Recognition of NEDD8 by a helical minibinder

The target was the human ubiquitin-like protein NEDD8: MLIKVKTLTGKEIEIDIEPTDKVERIKERVEEKEGIPPQQQRLIYSGKQMNDEKTAADYKILGGSVLHLVLALRGG

The starting design was a 78-residue minibinder: MSAFERLAARLNRRFERLVRKARRQAIRRGSRRSIAAHALVKAAHRNWQSIAEENRELLKSVEVLGEAYLEFIDELLQ

In silico complex, binder last:
Amino acid sequence: MLIKVKTLTGKEIEIDIEPTDKVERIKERVEEKEGIPPQQQRLIYSGKQMNDEKTAADYKILGGSVLHLVLALRGG
Amino acid sequence: MSAFERLAARLNRRFERLVRKARRQAIRRGSRRSIAAHALVKAAHRNWQSIAEENRELLKSVEVLGEAYLEFIDELLQ
Repeated sequence: MLIKVKTLTGKEIEIDIEPTDKVERIKERVEEKEGIPPQQQRLIYSGKQMNDEKTAADYKILGGSVLHLVLALRGG
Repeated sequence: MSAFERLAARLNRRFERLVRKARRQAIRRGSRRSIAAHALVKAAHRNWQSIAEENRELLKSVEVLGEAYLEFIDELLQ
């Protein structure tokens, strides 16, 4: 299913995922498109920050859903 | 004033403070990085406002996203 990931500046990317994909896999897809390491990504959907070990289905993500990407700079 | 308007006003004040901070850093430092940071913070504020306006009834979602944006901006500006 196709979903959108919207960046902090409003840029949207489209990624193809399955309901069984873990959030960590979704972050890998984002890395492929944007070059941002998964450990620097915060994905937010429906008022919740998503946990890497849960799946898209756990958050009820459907085709056409919009996820929000915020960067984490705490690695420094 | 509605709950949305109170929430939006509160978060907008925080965004505006960070926009001013980023602007001061850009003026003081004059570097490409500080100038780009100021532009980024302004864009983030406008993007959040657009999302919030489109989702006025989803107060928790609007708040969580705004707080995440503000947290990133705080880290960006130190």

All structures and changes in binding described here were computed, and none was measured in the laboratory.

The binder laid its second and third helices across the target's sheet and adjoining loops. From helix 2, L40, A43 and A44 covered target L8 and T9, N47 hydrogen-bonded to the backbone of target T7 and L8, and I51 met target H68. Helix 3 ran from target G47 past H68 and V70 to L73, setting its own Y69 and F72 against hydrophobic side chains and pairing E71 with target R42. Each variant was compared with the reference, the best design up to that point.

1. The first variant carried A44→V and S50→E in helix 2, and V64→T and I73→M in helix 3. A44 had touched target L8 and V64 target G47; the others had no steady partner. Predicted affinity improved, and this variant became the reference. V44 and T64 kept those contacts, T64 added a hydrogen bond to the backbone of target G47, and binder E75 gained one to that of target L73. Fuller packing or added polar pairing may have helped, but no mutation was tested alone.

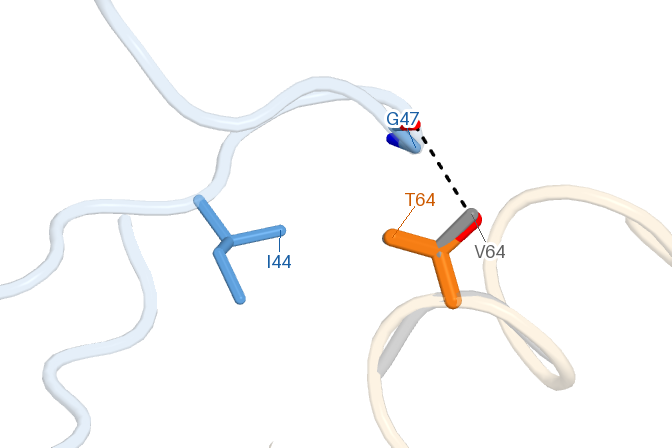
V64→T beside target I44 and G47, with the old side chain gray, the new one orange and target residues blue. Here and below, any dashes link polar atoms that lie close in one sampled model; the text counts only contacts that most of the models share.

2. H38→W, Q49→R and I51→F in helix 2 accompanied R56→Q in the following loop. Only I51 had engaged the target, at K6 and H68. Introducing these mutations left predicted affinity essentially unchanged, and they were set aside. F51 kept target H68 but not K6, while binder K60 reached target G47. The aromatic ring brought no evident advantage.

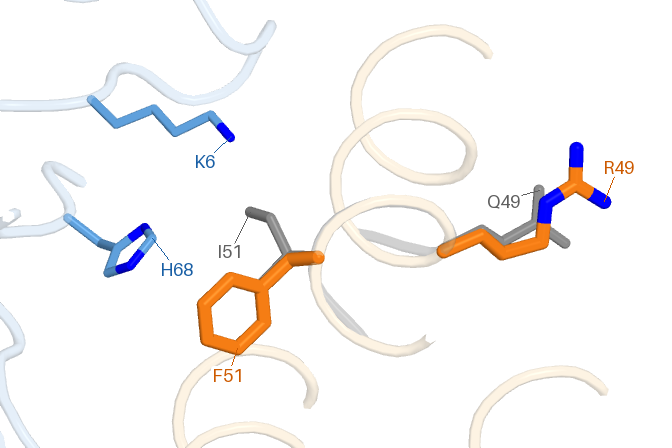
I51→F and Q49→R, with target K6 and H68.

3. E16→N and L18→H in helix 1 joined A37→D and H38→W in helix 2, all at positions without lasting target contact. The modelled complex appeared about as stable as the reference, which was retained. The new residues also stayed clear of the target, probably explaining the tolerance.

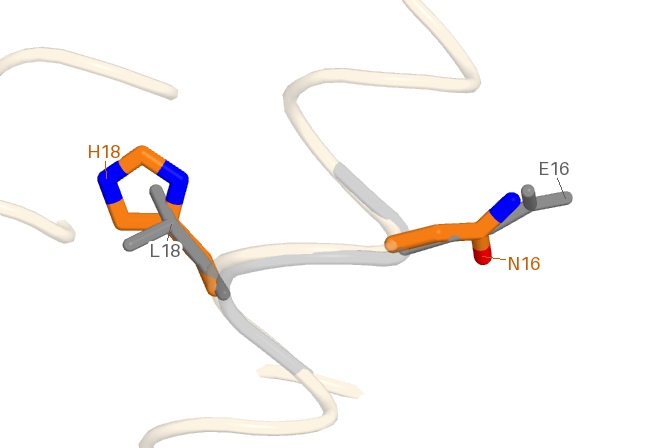
E16→N and L18→H, with no target residue near enough to draw.

4. A36→R and H38→W in helix 2 were combined with the loop mutations R56→Q and L58→D. None of the original residues had held the target. Computed affinity improved slightly, making this the new reference. The replacements formed no steady contacts either, so the interface offered no explanation.

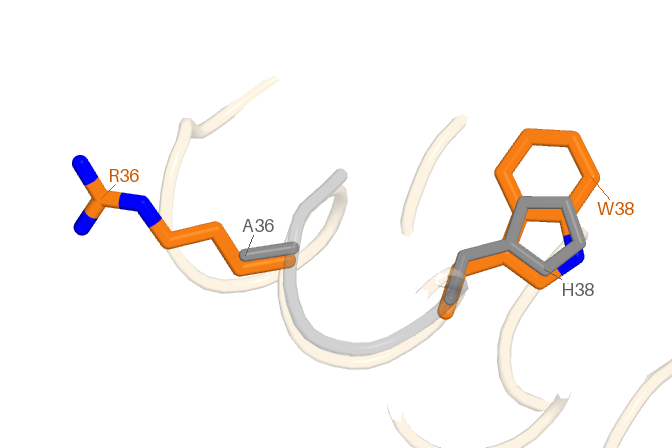
A36→R and H38→W, with no target residue in drawing range.

5. This variant paired I51→W in helix 2 with S61→H, L65→V and F72→V in helix 3. I51 and L65 had rested on target H68, S61 had bonded to the backbone of target G47, and F72 had spanned target L8, L71 and L73. The mutations greatly decreased predicted affinity and were dropped. W51 and H61 made new hydrogen bonds, but V72 reached only target V70 and L73, binder E75 released target L73, and binder N47 lost its bond to target T7. Removing the broad phenyl ring may have cost more than the new bonds repaid.

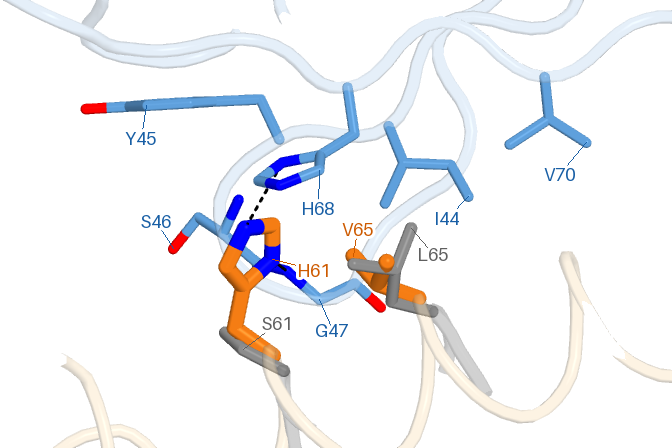
S61→H and L65→V among target I44, Y45, S46, G47, H68 and V70.

6. R28→L in helix 1, A39→K and V44→I in helix 2, and the reversion T64→V came next. Of these sites, V44 had touched target L8 and T64 had bonded to target G47. The complex was predicted to be about as stable as the reference, which stood. I44 still met target L8, and V64 lay against target G47 without the hydrogen bond, suggesting that this bond was dispensable here.

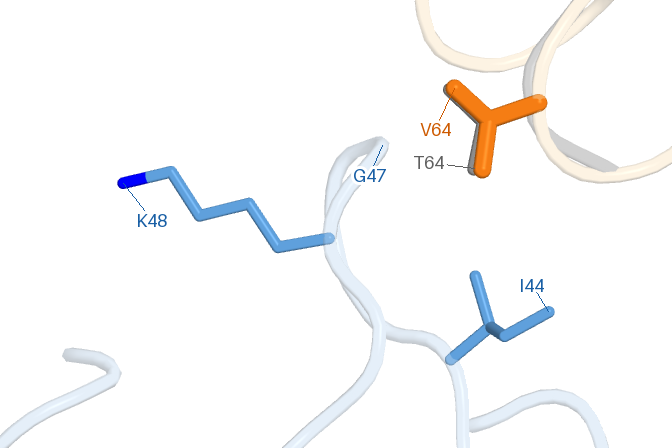
T64→V near target I44, G47 and K48.

7. R23→Y, away from the interface in helix 1, came with I51→Y, Y69→M and F72→Y. I51 had contacted target H68, Y69 target L8 and V70, and F72 target L8, L71 and L73. Predicted affinity was sharply reduced, and the reference was kept. Y51 and Y72 preserved their positions' contacts, whereas M69 lost target V70. A flexible methionine may have covered this patch less well than a ring, or the hydroxyl of Y72 may have been unwelcome among leucines.

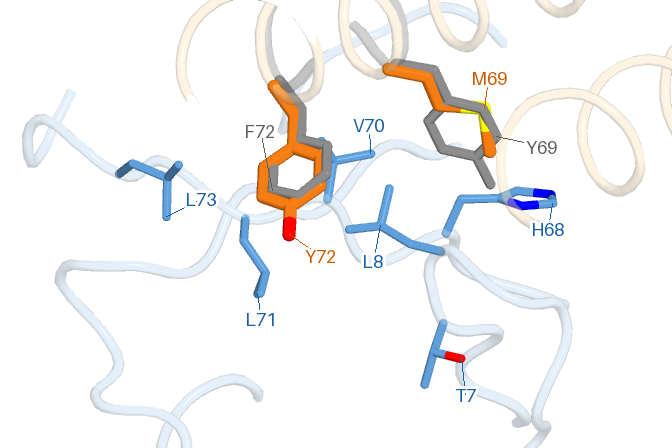
F72→Y and Y69→M, with target L8, V70, L71 and L73.

8. N47→V in helix 2 accompanied K60→L, T64→H and Y69→N in helix 3. N47 had gripped target T7 to T9, K60 and T64 had adjoined target G47, and Y69 had covered target L8 and V70. Introducing the set greatly lowered expected affinity, and it was discarded. The binder could no longer be placed reliably. Valine cannot make asparagine's side-chain hydrogen bonds, and asparagine lacks tyrosine's broad nonpolar face, so either loss could have contributed.

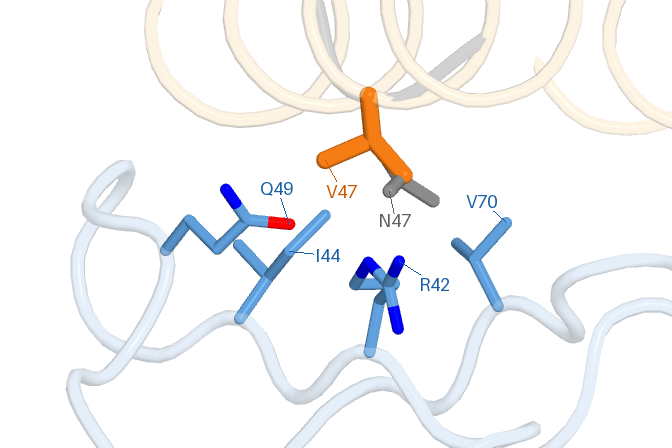
N47→V with target R42, I44, Q49 and V70, the reference binder overlaid on the variant's pose.

9. L18→Y in helix 1 joined R32→V, V44→T and I51→H in helix 2. Only V44 and I51 had touched the target, at L8 and H68 respectively. The modelled complex appeared about as stable as the reference and did not replace it. T44 and H51 kept the same partners, suggesting that both sites accepted some polarity. Binder S61 lost its bond to target G47, while binder D74 gained a salt bridge to target R74.

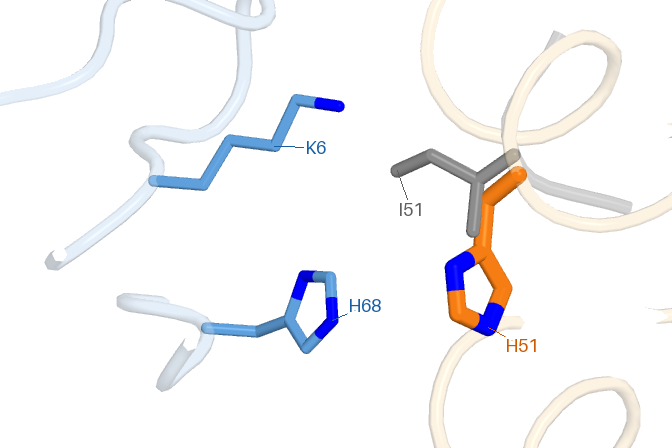
I51→H beside target K6 and H68.

10. N47→S was combined with K60→N, L65→Y and A68→D in helix 3. N47 had bonded to target T7 and L8, and the others had met target G47, H68 and V70, respectively. Computed affinity fell steeply, and the reference remained. No dependable binding geometry emerged. Plausible causes included a carboxylate facing hydrophobic target V70, crowding by Y65, and a serine too short to replace the amide.

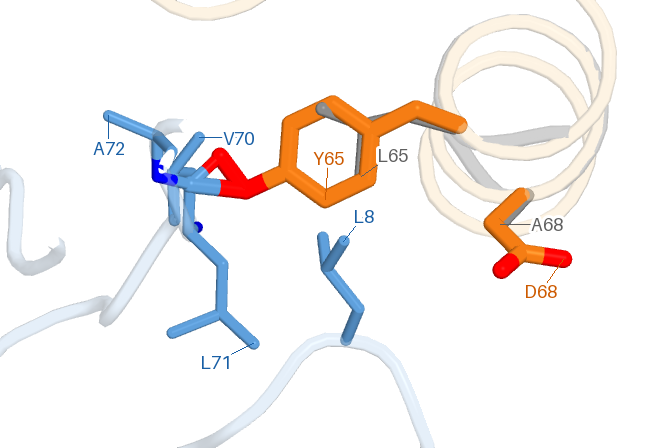
L65→Y and A68→D with target L8, V70, L71 and A72, the reference binder overlaid on the variant's pose.

11. K60→Q, S61→T, L65→I and E75→W all lay in helix 3. K60 and S61 had engaged target G47, L65 target H68, and E75 target L73, partly through a backbone hydrogen bond. These mutations strongly decreased predicted affinity and were not kept. Q60 and I65 held their contacts, but T61 only grazed the target. W75 lay against target L73 without the bond, while binder F72 and L76 both lost that leucine, suggesting that the bulky indole had displaced them.

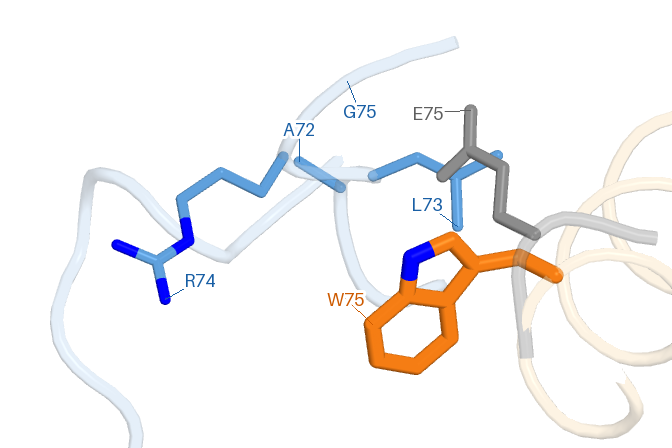
E75→W beside target A72, L73, R74 and G75.

12. V19→I in helix 1, Q49→R in helix 2, E57→D in the loop and D74→E in helix 3 replaced residues with no regular target partner. The modelled complex appeared slightly more stable and became the reference. None of the new side chains engaged the target steadily, leaving the small gain unexplained.

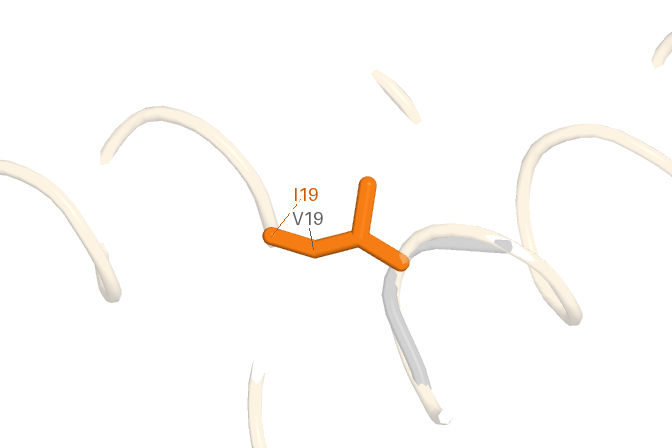
V19→I, with no target residue close enough to show.

13. V44→M and N47→L in helix 2 came with E71→Y and F72→Y in helix 3. V44, N47 and F72 had all contacted target L8, and E71 had formed the salt bridge to target R42. Expected affinity was greatly reduced, and the variant was rejected. Its placement was too uncertain to assign contacts. Leucine removed a hydrogen-bonding amide and Y71 a complementary charge, either of which may have mattered.

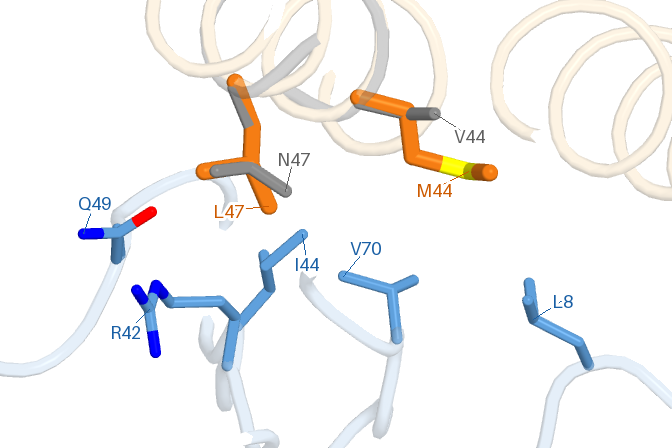
N47→L and V44→M with target L8, R42, I44, Q49 and V70, the reference binder overlaid on the variant's pose.

14. T64→W, L65→T and Y69→F in helix 3 accompanied the terminal Q78→D. T64 had met target G47, L65 target H68, and Y69 target L8 and V70, while Q78 had hydrogen-bonded to target R74. Introducing them cut predicted affinity severely, so the reference stayed. No trustworthy arrangement was obtained. Tryptophan may have been too large beside the target's G47 loop, although its effect could not be separated from the others.

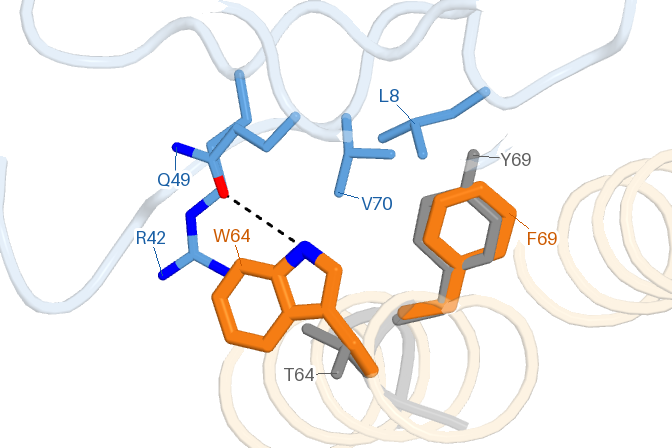
T64→W and Y69→F with target L8, R42, Q49 and V70, the reference binder overlaid on the variant's pose.

15. L18→Y, V44→T, Y69→M and F72→Y were brought together. L18 had lain outside the interface, while the other three had shared target L8, with the rings extending to target V70, L71 and L73. The modelled complex appeared far less stable than the reference, which was retained. Its contacts could not be established. Because the first two mutations had been tolerated in variant 9, suspicion fell on Y69→M and F72→Y, the pair shared with variant 7, though on neither individually.

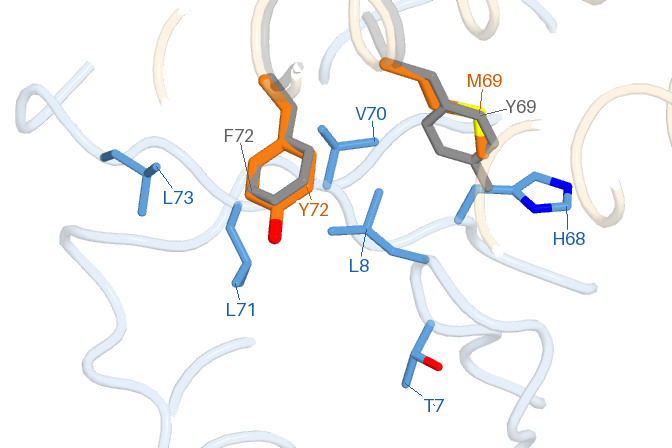
F72→Y and Y69→M, with target T7, L8, H68, V70, L71 and L73.

The best design overall was variant 12: MSAFERLAARLNRRFERLIRKARRQAIRRGSRRSIRAWALVKAVHRNWREIAEENQDDLKSVETLGEAYLEFMEELLQ

It accumulated the mutations of variants 1, 4 and 12, had a confidently modelled interface, and was predicted to bind far better than the starting design.

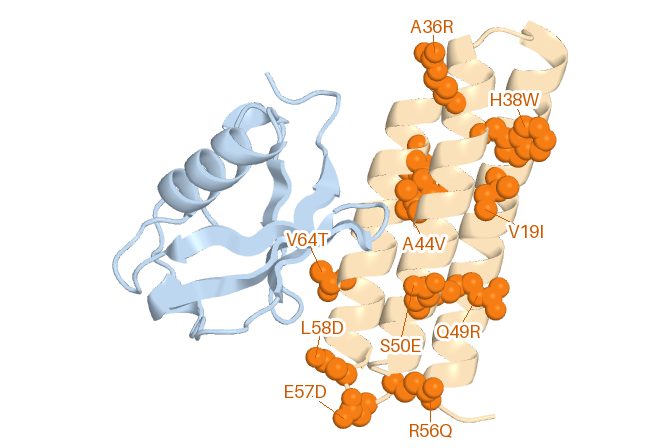
The final complex, with the target pale blue, the binder pale orange and side chains that differ from the start as orange spheres.

The predictions favored hydrophobic cover for target L8, V70, L71 and L73, supplied by the binder's aromatic Y69 and F72, small A68 and aliphatic L76, with L65 against target H68. Around this core they favored precise polar partners: the N47 amide for the backbone of target T7 and L8, acidic E71 for target R42, and E75 for the backbone of target L73. Compact residues at binder positions 61 and 64 suited the target's G47 loop, with threonine or valine serving at 64. Binder position 44 tolerated valine, isoleucine or threonine, position 51 isoleucine, phenylalanine or histidine, and many sites outside the interface varied with little effect.

The changes to avoid, each inferred from mutations made in groups, were replacing N47, altering the aromatic pair or L65, placing a charge at 68, removing the charge at 71, and adding bulk at 61, 64 or 75.